# Side-chain replacements in a minibinder for a DUF4939 protein

The target is a DUF4939 domain-containing protein from Eutheria.

Target sequence: HPGTGAASSTKHFQLNHWQNPIPFPELFDGDMDKLPEFILQTGSYVYVDEKTFRTDKLKVLFLITRLKGRALQWAMPYIKTDSSLLYDYSCFLNEMKEEFGLGGG

Starting binder: MSEEEEEEDARLEAEIAFLEPDVAHIKEIVERRLAAYLEEKEEGEGESDDEMEKRMRKILSYKMLAGILEEMLEAKRAKRRRRRRRRRRR

Computed backbone of the complex, before any changes:
Amino acid sequence: HPGTGAASSTKHFQLNHWQNPIPFPELFDGDMDKLPEFILQTGSYVYVDEKTFRTDKLKVLFLITRLKGRALQWAMPYIKTDSSLLYDYSCFLNEMKEEFGLGGG
Amino acid sequence: MSEEEEEEDARLEAEIAFLEPDVAHIKEIVERRLAAYLEEKEEGEGESDDEMEKRMRKILSYKMLAGILEEMLEAKRAKRRRRRRRRRRR
Repeated sequence: HPGTGAASSTKHFQLNHWQNPIPFPELFDGDMDKLPEFILQTGSYVYVDEKTFRTDKLKVLFLITRLKGRALQWAMPYIKTDSSLLYDYSCFLNEMKEEFGLGGG
Repeated sequence: MSEEEEEEDARLEAEIAFLEPDVAHIKEIVERRLAAYLEEKEEGEGESDDEMEKRMRKILSYKMLAGILEEMLEAKRAKRRRRRRRRRRR
């Protein structure tokens, strides 16, 4: 038998091993005590993965996929109206802080 | 047709053009990650059922993102079709 020259490489592993080191964000239901960690986790998660989240709109919509309960219901009108806030990540975060956080007045 | 209506049509076309690549981009990521998930599941790489479940939840979240983008794109395309029909009837 001629020798098999098959080099077992990690090419398959490298191509499919795009792992974000930031833990996948847990769902947020509007609990004020959880808001800071939710913002930190979602923000860190999208920041590290620039290939996926290449626009503010993708970052905002991803954040909305992480909502449930009254937080999701609060966000739905922005999607239904294609609000300009969907295109501005930092402004959307400010609105969320006003609604669910200590900035609410 | 007024200048305001022409500007609205141009804006609608630009919005559609900007959404189409994002839809394709996220759908491609979902397909690639699902294929990798299924391949790893068949190989039995020693990951726990708990870890594989977490991976599937991530994939489903990206599918949700793609779904939202698709609905937004279709809503704009439907608006374009309605505006074109209204002008032809006039």

All structures here are computed, so every effect on binding is a prediction, not a measurement.

## Round 1: arginine 33 to tyrosine, leucine 65 to proline, lysine 76 to asparagine

Problem: How do these replacements affect the starting binder?

Solution: Predicted affinity falls sharply, with no reliable pose, so the start remains the working design. Originally, Arg33 and Lys76 form salt bridges with target Asp49 and Asp82, and Leu65 rests against target Leu61. Both charges disappear, and proline probably disrupts the second helix.

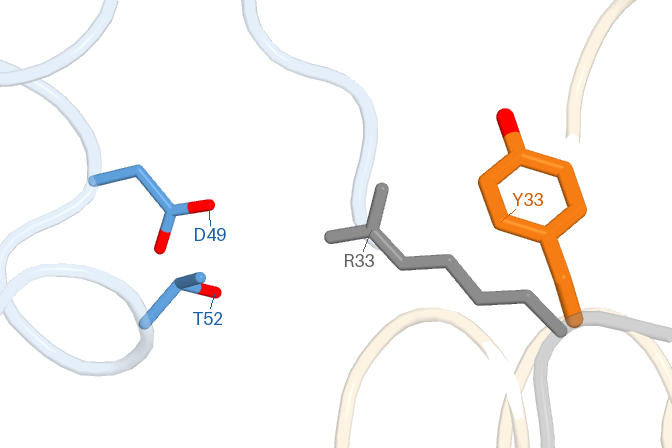
Arginine 33 to tyrosine, overlaid on the earlier pose near target Asp49 and Thr52, with the old side chain gray, the new orange and target residues blue. Only one of the repeated predictions is pictured each time, with dashes for its possible hydrogen bonds; the description keeps to bonds found in a majority of the models.

## Round 2: arginine 55 to serine, tyrosine 62 to glycine, leucine 65 to phenylalanine

Problem: What comes of reshaping the second helix?

Solution: Predicted affinity falls steeply, and the binder's placement becomes uncertain. Glycine removes the Tyr62 side chain, which hydrogen-bonds to target Tyr45 and meets target Phe53. That may leave a cavity, though no replacement is tested alone.

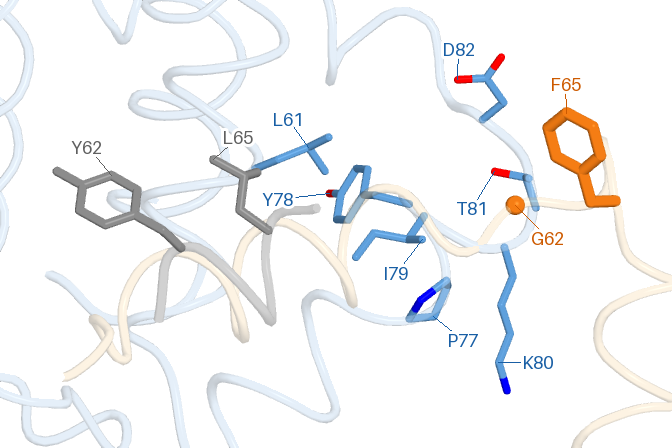
Leucine 65 to phenylalanine and tyrosine 62 to glycine, overlaid with target Leu61, Ile79 and Asp82.

## Round 3: glutamate 43 to proline

Problem: What does proline do in the binder's loop?

Solution: It brings a large fall in predicted affinity and no dependable pose. Glu43 has no lasting target contact, so the cause may be altered loop geometry.

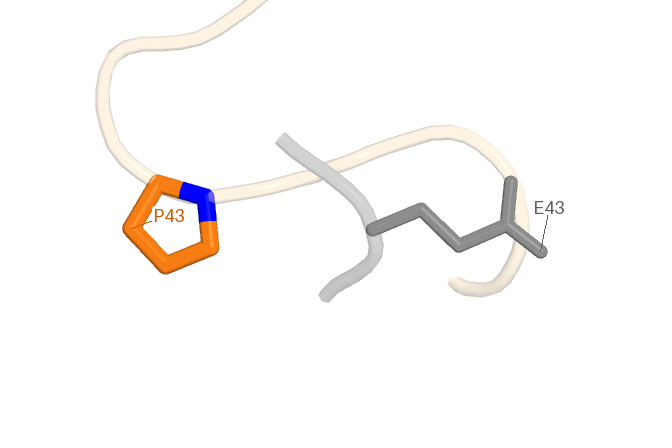
Glutamate 43 to proline, with no target residue nearby.

## Round 4: alanine 36 to valine

Problem: Does a branched side chain matter here in the first helix?

Solution: Predicted affinity holds about level, and valine is not kept. Ala36 only grazes target Asn16 and valine finds no steady partner, suggesting a peripheral position.

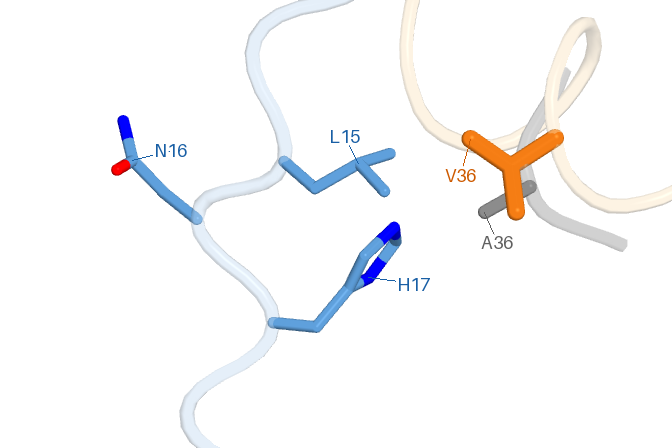
Alanine 36 to valine near target Leu15, Asn16 and His17.

## Round 5: arginine 57 to threonine

Problem: How does a shorter, neutral residue fare in the second helix?

Solution: Predicted affinity falls. Neither residue steadily touches the target. Binder Met72 loses its contact with target Asp82, but nothing local explains the result.

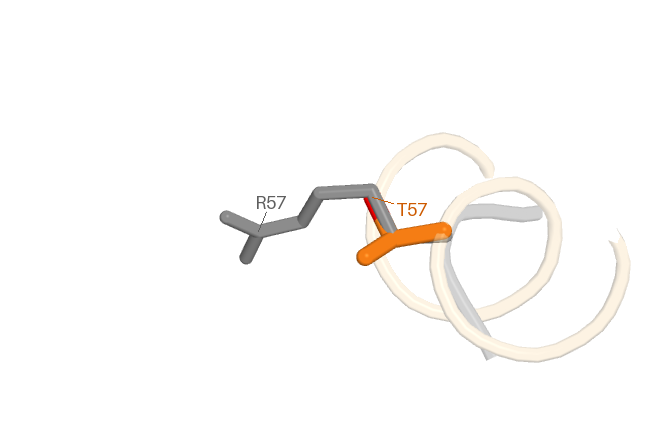
Arginine 57 to threonine, with no target residue in range.

## Round 6: alanine 36 to serine, lysine 58 to arginine, leucine 65 to phenylalanine

Problem: What follows from these replacements across both helices?

Solution: Predicted affinity falls, leaving the starting design in place. Position 58 leaves target Phe24 for target Gln19 and the Asn20 backbone. Position 65 trades target Leu61 for target Phe53, Phe62 and Thr65. The binder shifts, perhaps to fit the ring, gaining contacts through Glu15 and Phe18 but losing the hydrogen bond from Ser61 to target Arg66.

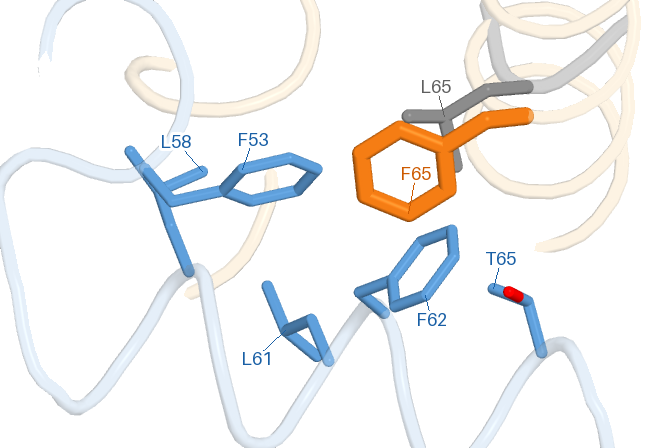
Leucine 65 to phenylalanine in the new pose, among target Phe53, Leu61, Phe62 and Thr65.

## Round 7: methionine 64 to arginine, glutamate 70 to lysine, lysine 79 to glutamate

Problem: What does redistributing charge along the second helix do?

Solution: Predicted affinity rises, and all three enter the working design. Like methionine, Arg64 lies against target Thr65, but it also hydrogen-bonds to that residue's backbone. This is a plausible but unisolated cause; positions 70 and 79 make no steady contact.

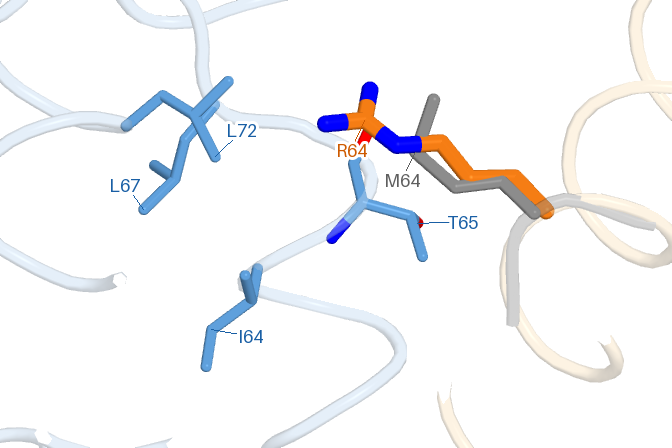
Methionine 64 to arginine beside target Thr65 and Leu72.

## Round 8: glutamate 15 to threonine, lysine 76 to arginine

Problem: What if one acid goes and one base is exchanged?

Solution: Predicted affinity falls a long way. Thr15 removes a like charge near target Asp82, and Arg76 keeps the salt bridge to it, both seemingly harmless. The binder's Pro21 backbone loses a hydrogen bond to target Arg54, but the contacts hardly explain so large a fall.

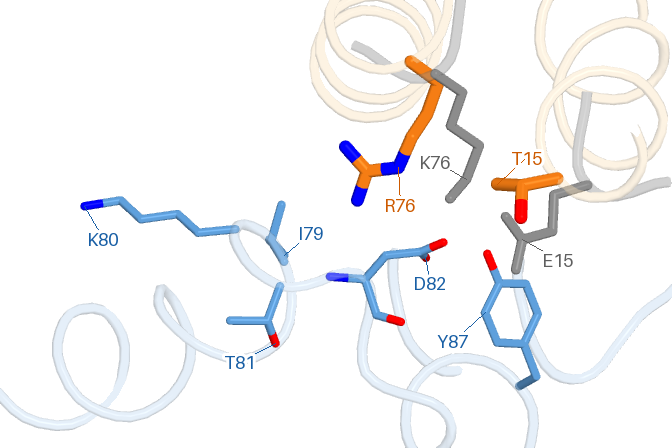
Lysine 76 to arginine and glutamate 15 to threonine near target Asp82 and Tyr87.

## Round 9: arginine 55 to glutamate

Problem: How does reversing this charge play out?

Solution: Predicted affinity rises, so Glu55 is kept. Arginine has no steady partner, whereas glutamate brushes target His17, and binder Tyr62 gains contact with target Phe62. With so little direct contact, the benefit may be electrostatic.

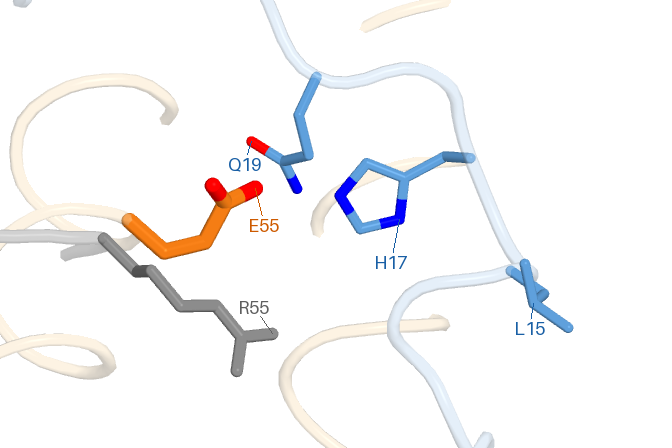
Arginine 55 to glutamate near target Leu15, His17 and Gln19.

## Round 10: aspartate 22 to proline, glutamate 47 to lysine, serine 61 to threonine

Problem: What happens when both helices and the loop change?

Solution: Predicted affinity falls heavily, and no trustworthy pose emerges. Asp22 normally pairs with target Arg54 and touches target Leu58; proline removes its charge and may bend the helix. Threonine may also crowd the spot where Ser61 meets target Phe24 and Arg66.

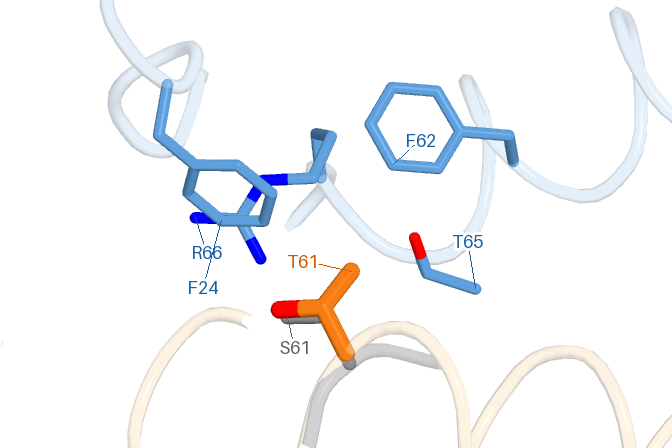
Serine 61 to threonine, overlaid near target Phe24 and Arg66.

## Round 11: glutamate 55 to alanine, arginine 57 to tyrosine, leucine 69 to phenylalanine

Problem: How does a more hydrophobic second helix fare?

Solution: Predicted affinity falls greatly, leaving the pose unresolved. Leu69 nestles against target Leu58 and Leu61, where a ring may not fit. The favorable Glu55 also goes, so the cause stays open.

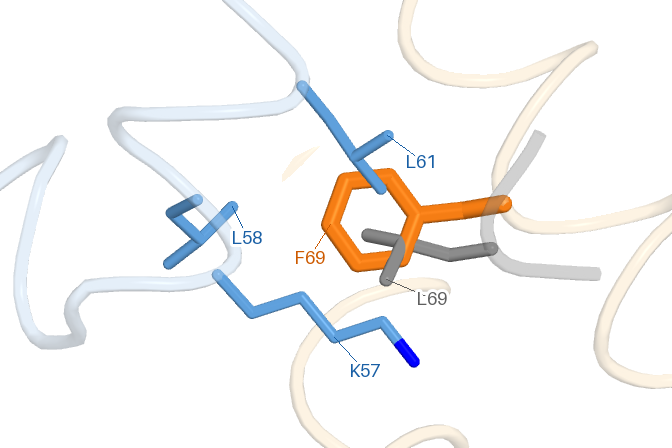
Leucine 69 to phenylalanine beside target Lys57, Leu58 and Leu61.

## Round 12: aspartate 22 to phenylalanine, isoleucine 29 to arginine, isoleucine 68 to leucine

Problem: What do these changes of charge and shape bring?

Solution: Predicted affinity falls sharply, without a credible pose. Phe22 cannot form aspartate's salt bridge, and Arg29 puts charge where isoleucine meets target Thr52. Leu68 alters the branching against target Leu61 and Ile79. Any could contribute.

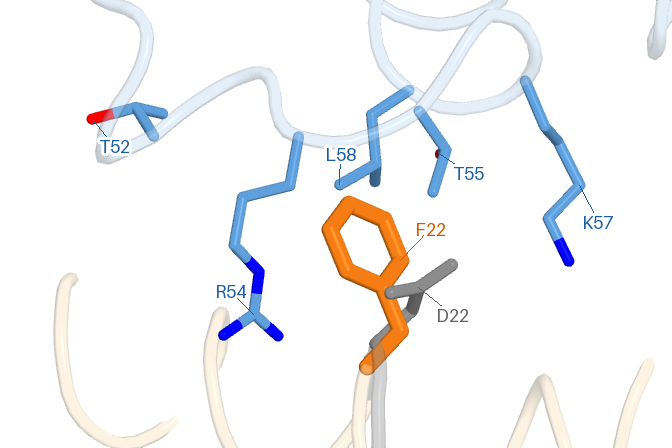
Aspartate 22 to phenylalanine, overlaid near target Arg54, Lys57 and Leu58.

## Round 13: arginine 57 to isoleucine, serine 61 to isoleucine

Problem: What is the effect of two isoleucines one turn apart?

Solution: A steep fall in predicted affinity follows, and placement is uncertain. Arg57 only skims target Phe24, while Ser61 sits against it and hydrogen-bonds to target Arg66. Isoleucine may be too bulky for serine's space.

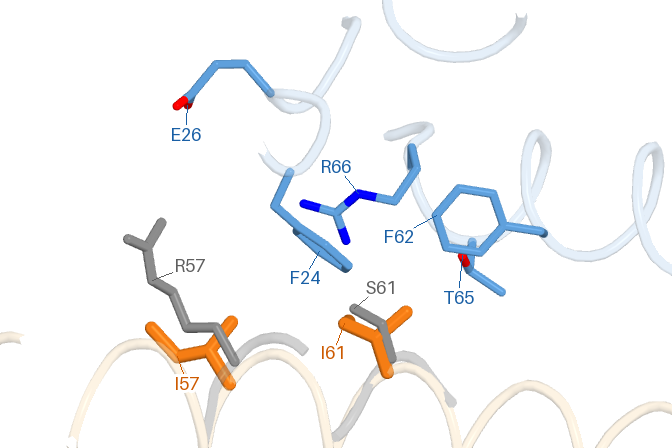
Serine 61 and arginine 57 to isoleucine near target Phe24 and Arg66.

## Round 14: isoleucine 29 to leucine, lysine 58 to arginine, tyrosine 62 to asparagine

Problem: How do two conservative replacements combine with a smaller polar residue?

Solution: Predicted affinity falls far, with no settled pose. Asparagine probably cannot match the reach of Tyr62 to target Tyr45 and Phe62. The contacts of Ile29 with target Thr52 and Lys58 with target Phe24 may suffer too.

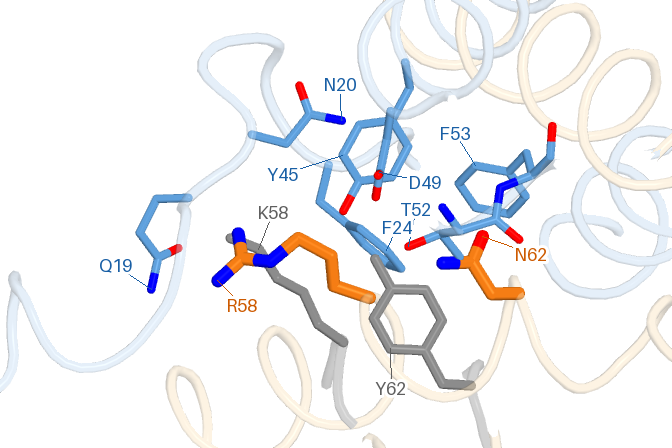
Tyrosine 62 to asparagine and lysine 58 to arginine, overlaid near target Phe24, Tyr45 and Phe53.

## Round 15: glutamate 55 to asparagine

Problem: How does a neutral amide compare with the acid?

Solution: Predicted affinity falls, and Glu55 stays. Asparagine grazes target Trp18 instead of His17, and binder Tyr62 loses contact with target Phe62. Glutamate outperforms both arginine and asparagine, suggesting that negative charge helps here.

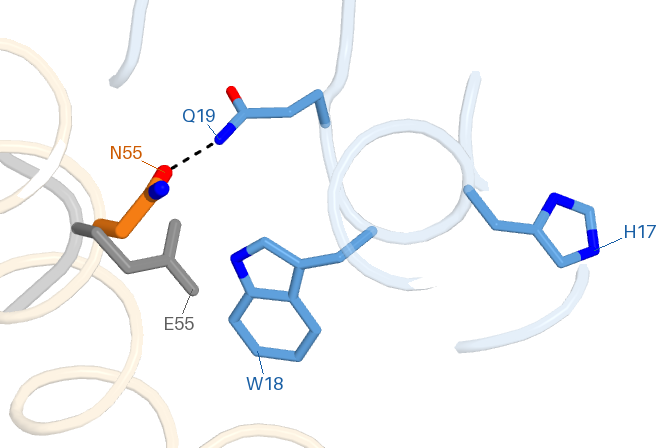
Glutamate 55 to asparagine near target His17, Trp18 and Gln19.

## Round 16: glycine 44 to glutamate, tyrosine 62 to phenylalanine, glutamate 71 to tyrosine

Problem: What do a loop acid and two aromatic replacements do?

Solution: Predicted affinity rises, and all three are carried forward. In a shifted pose, binder Phe62 gives up the hydrogen bond to target Tyr45 and lies against target Thr52 and Phe53. Tyr71 reaches target Ile79, where glutamate has no steady contact, and Arg64 gains target Leu72. Position 44 remains unengaged. Broader nonpolar contact may explain the gain.

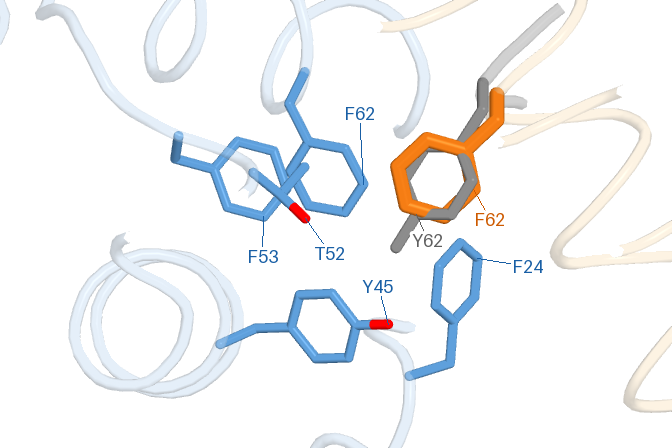
Tyrosine 62 to phenylalanine among target Tyr45, Thr52 and Phe53.

## Round 17: proline 21 to aspartate, arginine 57 to threonine

Problem: What happens when Thr57 returns alongside a first-helix acid?

Solution: Predicted affinity rises, and both join the working design. Asp21 forms a salt bridge with target Arg54, which proline only brushes. Thr57 engages target Phe24 more fully than arginine, while Leu19 loses target Lys57. Since Thr57 alone is unfavorable in round 5, aspartate may drive the gain, though the surrounding design differs.

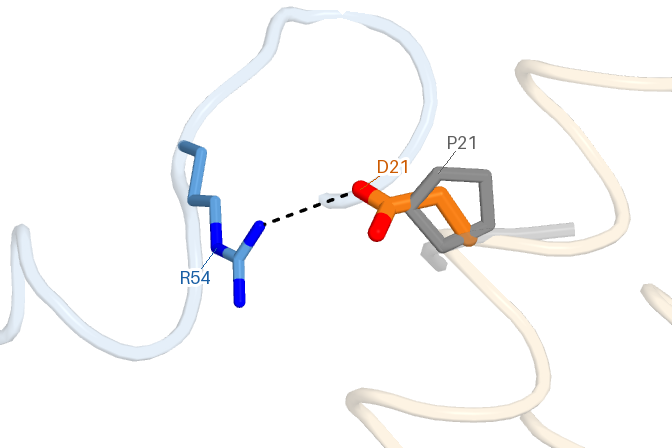
Proline 21 to aspartate beside target Arg54.

## Round 18: glutamate 42 to serine, serine 61 to glycine

Problem: What do two smaller residues change?

Solution: Predicted affinity is essentially unchanged, and neither is kept. Position 42 makes no steady contact either way. Gly61 lacks serine's hydrogen bond to target Arg66, and binder Phe62 loses target Thr52. Smallness at 61 may therefore matter more than that bond.

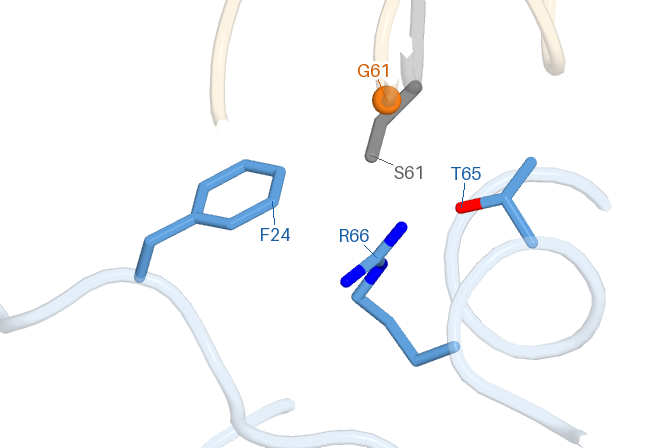
Serine 61 to glycine near target Phe24, Thr65 and Arg66.

## What the predictions favor

The best design comes from round 17 and includes the replacements of rounds 7, 9 and 16. Its predicted affinity is far above the starting binder's.

Final binder: MSEEEEEEDARLEAEIAFLEDDVAHIKEIVERRLAAYLEEKEEEEGESDDEMEKEMTKILSFKRLAGILKYMLEAKRAERRRRRRRRRRR

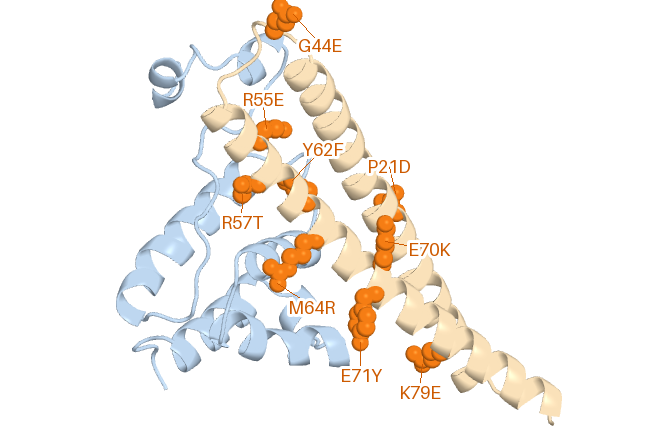
The final complex, with the target pale blue, the binder pale orange and replaced side chains as orange spheres.

The predictions favor a nonpolar center: a ring at binder position 62 against target Phe53, and Ile26, Leu65, Ile68, Leu69, Tyr71 and Met72 covering target Leu58, Leu61 and Ile79. Position 61 appears to need a small residue beside target Phe24.

Around that center, the favored design offers Asp21 and Asp22 to target Arg54 and Lys57, and Lys76 to target Asp82. His25 and Arg64 hydrogen-bond to the target's backbone. Glutamate is preferred at 55, finally resting against target Phe13.

The predictions disfavor new prolines, loss of the ring at 62, branching at 61, phenylalanine at 65 or 69, and removal of the acid at 22 or 55. Most of these warnings come from combined replacements, so individual blame remains an inference.